# Side-chain requirements for a minibinder against a cyanobacterial universal stress protein

The target is a universal stress protein from Cyanophyceae: MMYKKILVALASTDDCQTLFPKALTIAKQNNSLLKLFHCINTEVYFTPYGTFTTEEVTQLLPQWQDSLEGEQQQTKQWLTEYTQKAFSEGVTAEWDCTMGNPSSSIVKLAKNWEADLIIIGRRGLTGLEEMLLGSVSNYVVHHANCSVLLIQ

The starting design is a 79-residue minibinder: DEITKKNVKFAIEILRQMLENAMDLEKTQKKIKKMVEILIEVAEKISDPKTKEEMLEQLIEFLNYVEKKQKEQRKKKNQ

Predicted structure:
Amino acid sequence: MMYKKILVALASTDDCQTLFPKALTIAKQNNSLLKLFHCINTEVYFTPYGTFTTEEVTQLLPQWQDSLEGEQQQTKQWLTEYTQKAFSEGVTAEWDCTMGNPSSSIVKLAKNWEADLIIIGRRGLTGLEEMLLGSVSNYVVHHANCSVLLIQ
Amino acid sequence: DEITKKNVKFAIEILRQMLENAMDLEKTQKKIKKMVEILIEVAEKISDPKTKEEMLEQLIEFLNYVEKKQKEQRKKKNQ
């Protein structure tokens, strides 16, 4: 039996429409455990060193906090919804959500959870047309210790 | 003061998550240390001395945690 533990990396609700149905089909065929994963990318908020003054940080922190809290609540809601959808179709599923860098978070979770397969979109949220792979999918393909399925 | 306290605690939690999930630990630690220096300046502006002391202690504790993770990473590289 192939693919006992499948990690599905979801970057957006668009991924839920494209990746989840295919992940669900594979899980049914293999009696797999699904883990639905989203990483809230926080590096864009806190990575500019030498760019912000103390006054700018003081003004931006409340806005960043409100934005991230909202994103966390929305993420929990749709991950829970899709986990329940998997259960309704006879697939055991769980979800996880982290903050930080999406690329390393996916690889780290796959290793720690011992995933047999990572399912990920070919391109990230930017969807830049000139790129064969998004930055997240490119990193995962090069660093994952298990099989990776890229879905368009 | 309470809004500032909430914002500092929130920032510490996010920086901790960034550290745990860093692609380049040394580069991320450098950025985190600079952000903590800014947060110390923010906390120094807190009016209530007890709240100010509490926030500064949490920031110092977090800096110690970052240095501990850095030392652990260097040990792994040297082995």

The binder meets the target through two helices. Helix 1 runs from target L61, W64, Q65 and L68, past T42 and F46, to M99 and S104, while helix 2 rests against target F46, T54 and V57. All structures and binding outcomes here come from computational prediction, and none has been measured experimentally. Each trial makes one or more substitutions in the best design so far and is judged against it.

## Helix 2 and the amino terminus

Following K34→R in trial 1, the complex is predicted to be about equally stable. Binder K34, in helix 2, has no steady target contact, and arginine only grazes target Y49. Exchanging one positive side chain for another at this margin seems to matter little, so lysine stays.

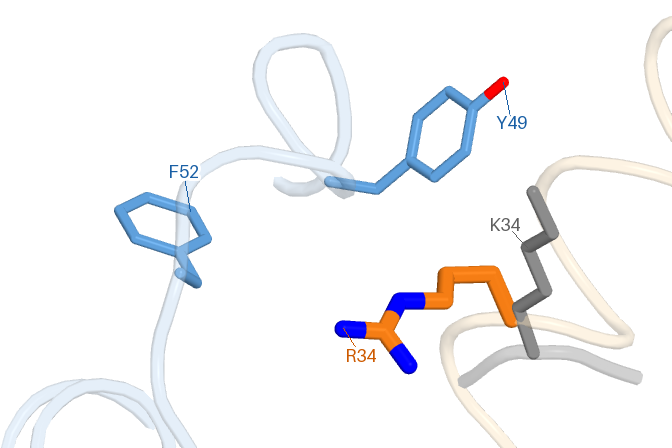
K34→R near target Y49 and F52, with the old side chain in gray, the new one in orange and target residues in blue. The close-ups each come from a single predicted structure, whose polar contacts are dashed; the text counts only contacts that most of the models share.

As a result of D1→P in trial 2, predicted affinity increases greatly. The terminal aspartate makes no steady contact and proline merely brushes target T58, but the contacts nearby shift. Binder I3 now packs against target T58, binder A11 meets target L61, and binder N7 hydrogen-bonds to target Q65, while binder K6, M35 and E41 give up interactions. Proline removes a charge and restricts the backbone, which may help seat the start of helix 1. P1 is carried forward.

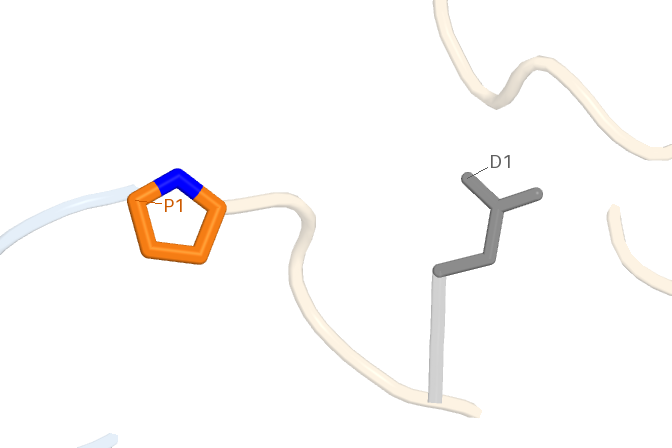
D1→P, with the old binder laid onto the new pose and no target residue close enough to be drawn.

When I38→V is modeled in trial 3, the complex is essentially unaffected. The shorter side chain in helix 2 loses target F52 but still packs against T54 and V57, suggesting that the extra reach is dispensable. Isoleucine stays.

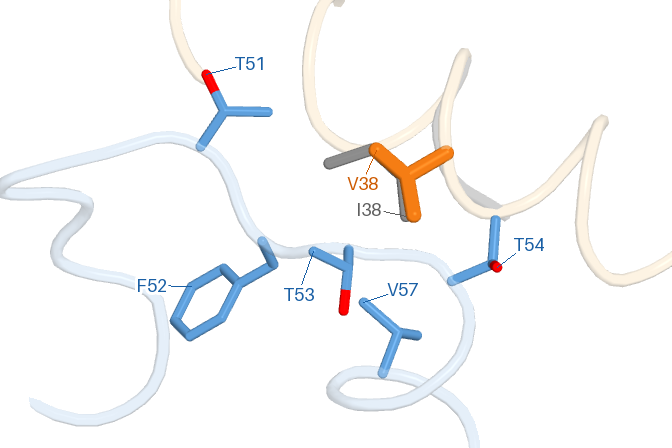
I38→V beside target F52, T54 and V57.

Trial 4 combines K31→M, K34→I, I38→V and K45→F in helix 2, and the predicted outcome is a loss. Binder position 31 trades target T47 and Y49 for F46, position 34 remains out of contact, and V38 again loses target F52. Phenylalanine at 45 forfeits the lysine's hydrogen bond to target T54 and salt bridge with E55. Since I38→V alone is neutral, the lysine replacements are likelier causes, though none is isolated. The set is discarded.

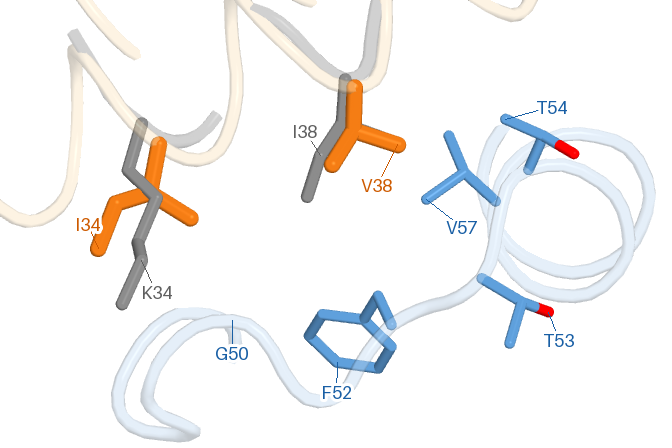
I38→V and K34→I near target G50, F52, T54 and V57.

All told, the E41→G variant of trial 5 is expected to bind no differently. Binder E41 packs against target T54, which glycine hardly reaches, so this contact appears to contribute little. Glutamate stays.

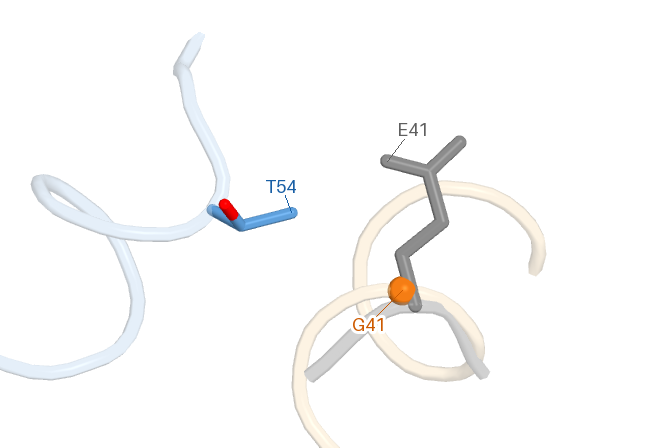
E41→G beside target T54.

## The helix 1 face and its neighbors

In trial 6, the variant with I14→Y, N21→L, I38→F and V42→W is likely to bind far less avidly than the best design so far. No reliable pose emerges, so only the old contacts can be described. Binder I14 fits against target T42, F46 and M99, binder N21 hydrogen-bonds to the backbone of target M99, and binder I38 and V42 cover target T54 and V57. Aromatic rings may overcrowd these sites, and leucine has no side-chain hydrogen bond to offer, but the effects cannot be separated. None is kept.

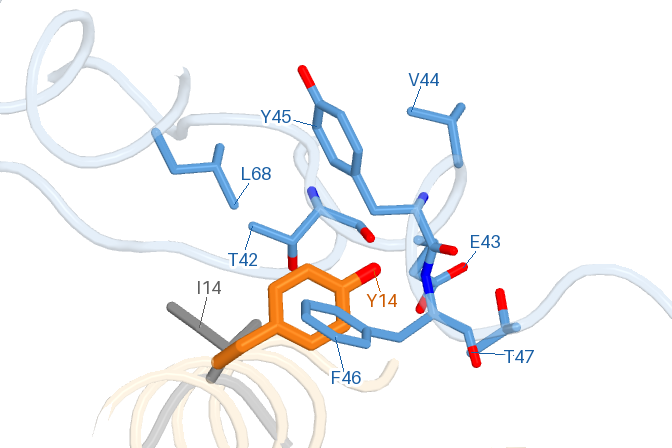
I14→Y among target T42, F46 and L68, with the variant laid onto the earlier design's pose.

Following N21→T in trial 7, the modeled complex is about equally stable. At this end of helix 1, threonine hydrogen-bonds to the backbone of target N101 instead of M99, and the binder's backbone keeps its bond to target S104. One small polar residue apparently substitutes for another, and asparagine stays.

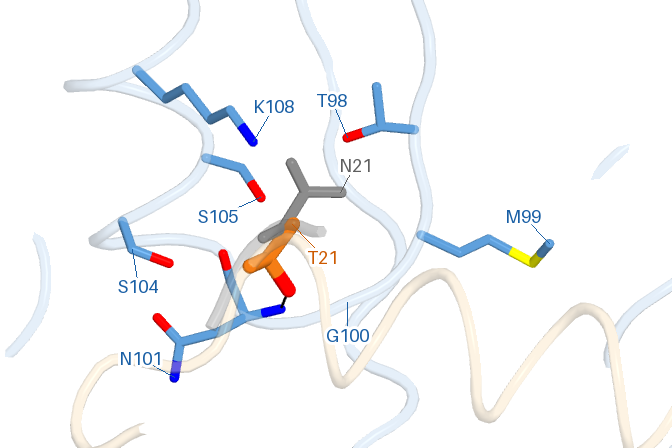
N21→T beside target M99, N101 and S104.

With K6→E in trial 8, predicted affinity holds. Both side chains only skim target Q65 from the start of helix 1, which may explain why reversing the charge has so little effect. Lysine stays.

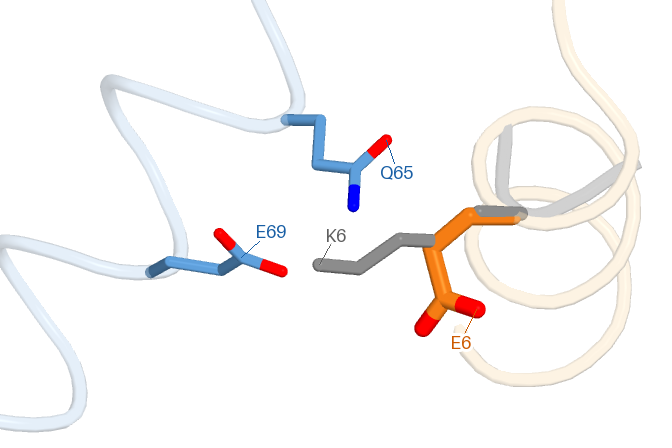
K6→E near target Q65 and E69.

When K6→R, N21→T, K31→G and I38→V are modeled together in trial 9, the complex is stabilized. Binder R6 forms a salt bridge with target E69, which lysine does not make. T21 and V38 repeat their earlier contacts, while G31 gives up packing on target T47 and Y49 and barely reaches P48. The salt bridge is a plausible source of the gain, since N21→T and I38→V are individually neutral, but K31→G or the combination could also be responsible. All four are carried forward.

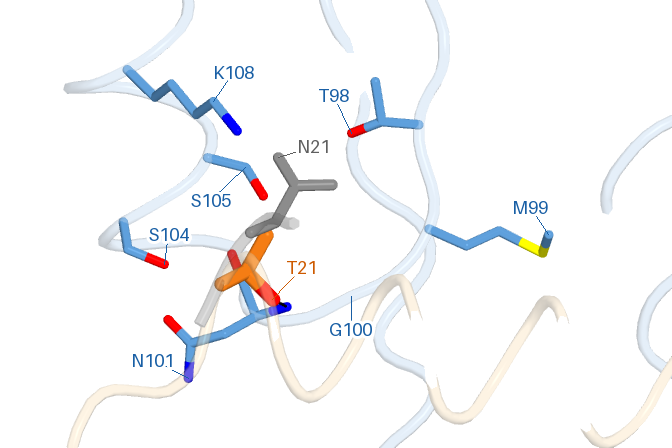
N21→T near target M99, N101, S104 and K108.

For R6→E, F10→L, E41→N and K45→F in trial 10, the computed outcome against the best design so far is a loss. Glutamate cannot preserve the salt bridge with target E69. Binder F10 spans target F46, L61, W64, Q65 and L68, whereas leucine keeps only Q65 and L68. In helix 2, N41 still meets target T54 and F45 picks up target T58. The changes in helix 1 seem the likelier causes, although neither is tested alone here. The set is rejected.

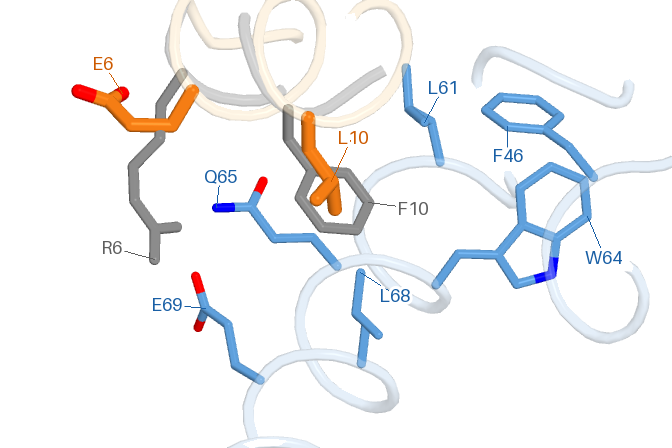
F10→L and R6→E beside target L61, W64, Q65, L68 and E69.

All told, the trial 11 variant with L15→N, M23→F, K34→R and L39→Y is predicted to bind more weakly. Asparagine nearly abandons the packing of binder L15 against target F46, and neighboring I14 loses target T42 and F46. In the binder's loop, F23 keeps methionine's contacts with target N101, S103 and Y139. In helix 2, R34 remains marginal and Y39 gains packing on target V57, which binder M35 loses. Poorer hydrophobic cover of target F46 may explain the result, and nothing is kept.

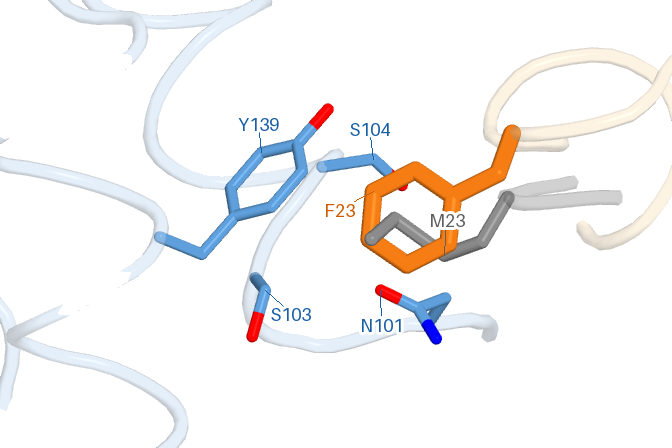
M23→F beside target N101, S103 and Y139.

## Helix 1 between target T42 and Q65

The M18→E variant of trial 12 is likely to bind about as well as the best design so far. Binder M18 packs against target T42 and F46. Glutamate leaves F46 but hydrogen-bonds to target T42 and the backbone of E43. Those bonds may be offset by the cost of placing a negative charge beside another glutamate. Methionine stays.

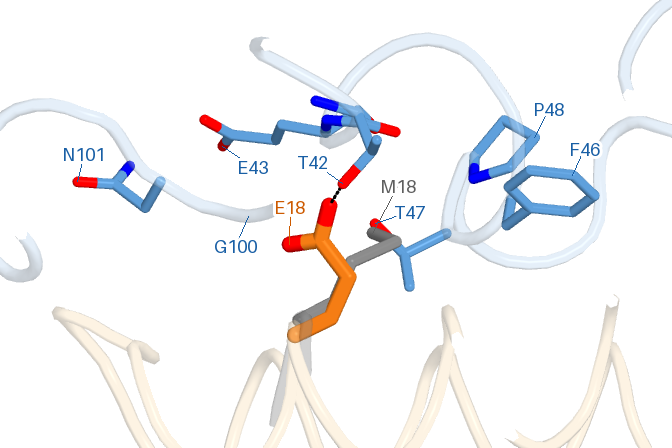
M18→E among target T42, E43, F46 and T47.

Following F10→H in trial 13, the complex is predicted to be less stable. Histidine retains only target Q65, losing F46, L61, W64 and L68. Together with the reduced contacts of leucine in trial 10, this suggests that the patch needs a ring that is both large and nonpolar. Phenylalanine stays.

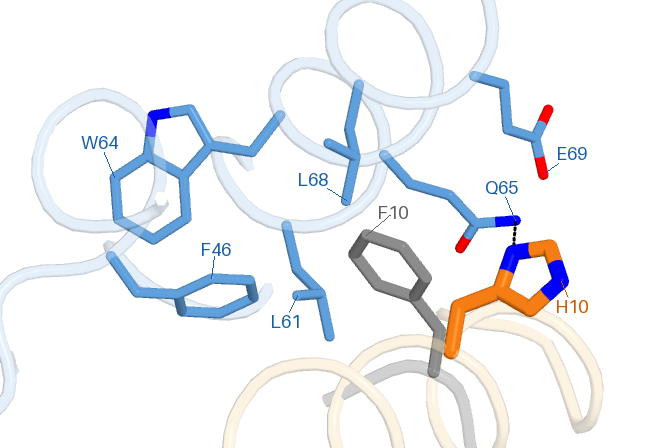
F10→H among target F46, L61, W64, Q65 and L68.

As a result of M18→N in trial 14, predicted affinity increases. Asparagine gives up methionine's contact with target F46, but hydrogen-bonds to both the side chain and backbone of target T42 and packs against E43. Binder K45 also regains a hydrogen bond to target T54. The comparison with glutamate suggests that this polar spot rewards hydrogen bonds from a short, uncharged side chain. N18 is carried forward.

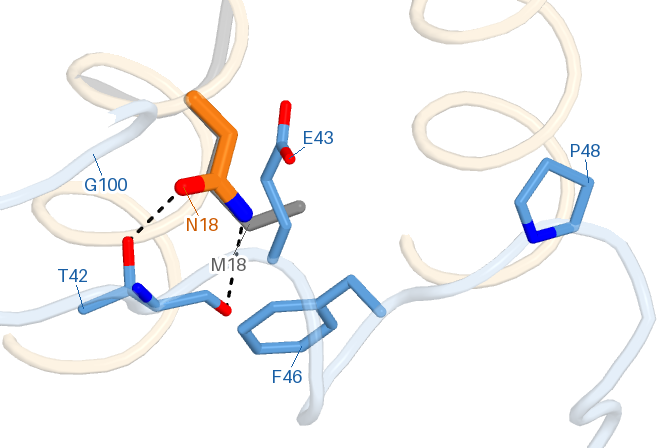
M18→N beside target T42, E43 and F46.

When N7→M, Q17→W, T21→Y and K27→W are modeled in trial 15, the complex is strongly destabilized. Methionine at 7 loses the hydrogen bond to target Q65, and tyrosine at 21 loses that to the backbone of target N101, lying instead against T98, S105 and K108. Binder W17 adds target T98 to its contact with M99, and W27 still meets target P48. The added packing may fail to repay the lost polar contacts, though no single substitution can be blamed. All are discarded.

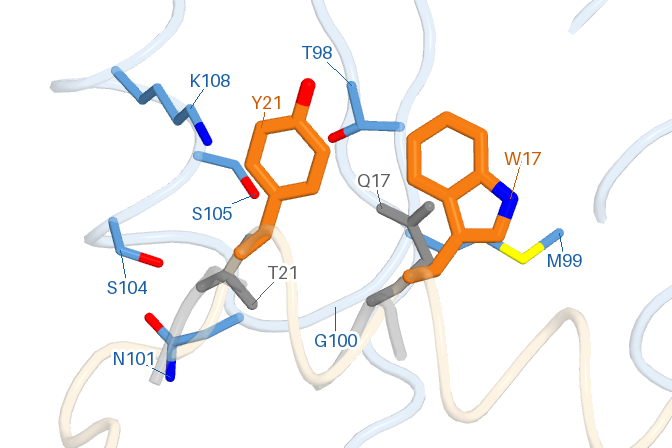
T21→Y and Q17→W near target T98, M99, N101 and K108.

The predicted outcome for N7→S in trial 16 is a large loss. Like asparagine, serine packs against target L61 and hydrogen-bonds to Q65. Binder F10 loses target W64 and gains E69, and binder I3 gains target L61, but these small shifts do not explain so large an effect. Asparagine stays.

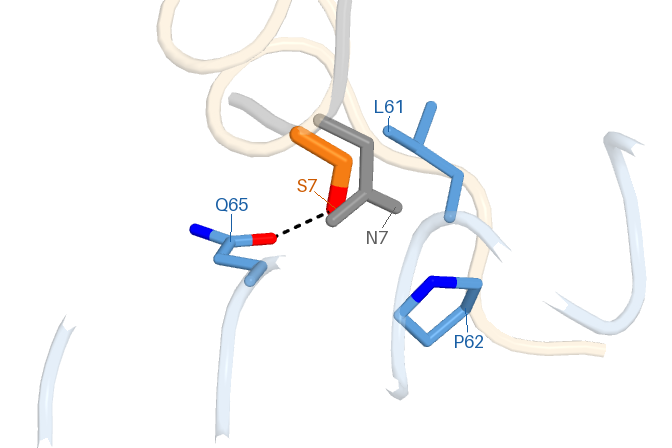
N7→S beside target L61, P62 and Q65.

## The binder's loops and helix ends

All told, the K27→R variant of trial 17 is expected to bind no differently. Early in helix 2, lysine packs against target P48, whereas arginine packs against and hydrogen-bonds to target Y49. The exchange appears even, and lysine stays.

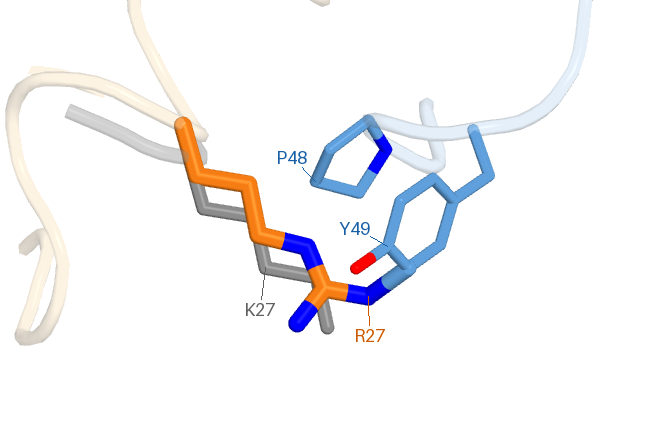
K27→R near target P48 and Y49.

In trial 18, the variant with I3→G, A11→V, T21→A and A22→V is likely to bind far less avidly. Its pose is too uncertain for contacts to be assigned. Glycine removes the side chain that meets target T58 and P62, and alanine removes the hydroxyl that bonds to target N101. Valine may crowd target L61 at binder position 11, while A22 has no steady contact to lose. The causes remain unresolved, and the set is rejected.

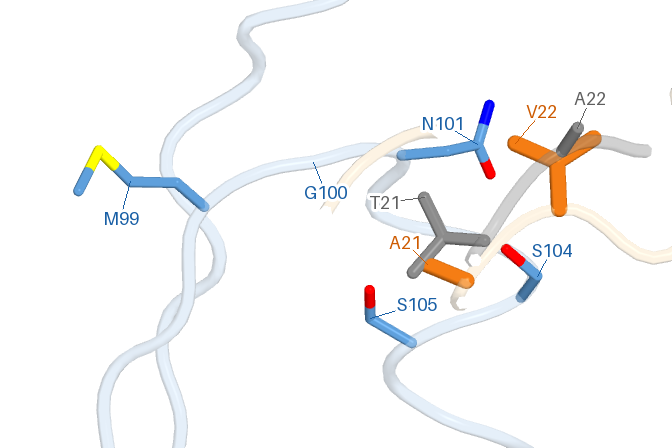
T21→A and A22→V near target M99, N101 and S104.

## The assembled interface

The best design overall comes from trial 14 and carries D1→P, K6→R, M18→N, N21→T, K31→G and I38→V. Its interface is modeled with confidence, and it is predicted to bind far better than the starting design.

Its sequence is: PEITKRNVKFAIEILRQNLETAMDLEKTQKGIKKMVEVLIEVAEKISDPKTKEEMLEQLIEFLNYVEKKQKEQRKKKNQ

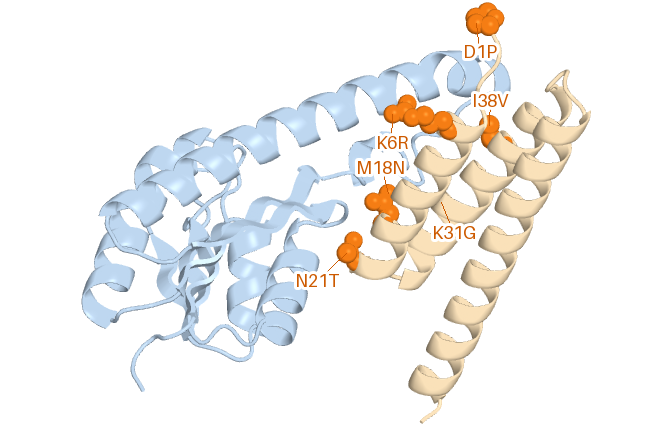
The whole final complex, with the target in pale blue, the binder in pale orange and side chains that differ from the start as orange spheres.

The predictions favor a hydrophobic binder face with compact polar residues around it. Binder F10 supplies a large nonpolar ring for target L61, W64 and L68. Binder I14, L15 and M35 cover target F46, and modest aliphatic residues at 38 and 42 suit the surface around target T54. The preferred polar partners are asparagine at 7 for target Q65, asparagine at 18 for target T42, and threonine or asparagine at 21 for the target backbone from M99 to N101. Proline is strongly favored over aspartate at position 1, and arginine at 6 may help by pairing with target E69.

Binder positions 27, 34 and 41 tolerate the single substitutions tried. The predictions argue most directly against histidine at 10 and serine at 7. On the weaker evidence of combined substitutions, they also disfavor bulky residues at 14, 21, 38 and 42, a polar residue at 15, phenylalanine at 45, and removal of the side chain at 3.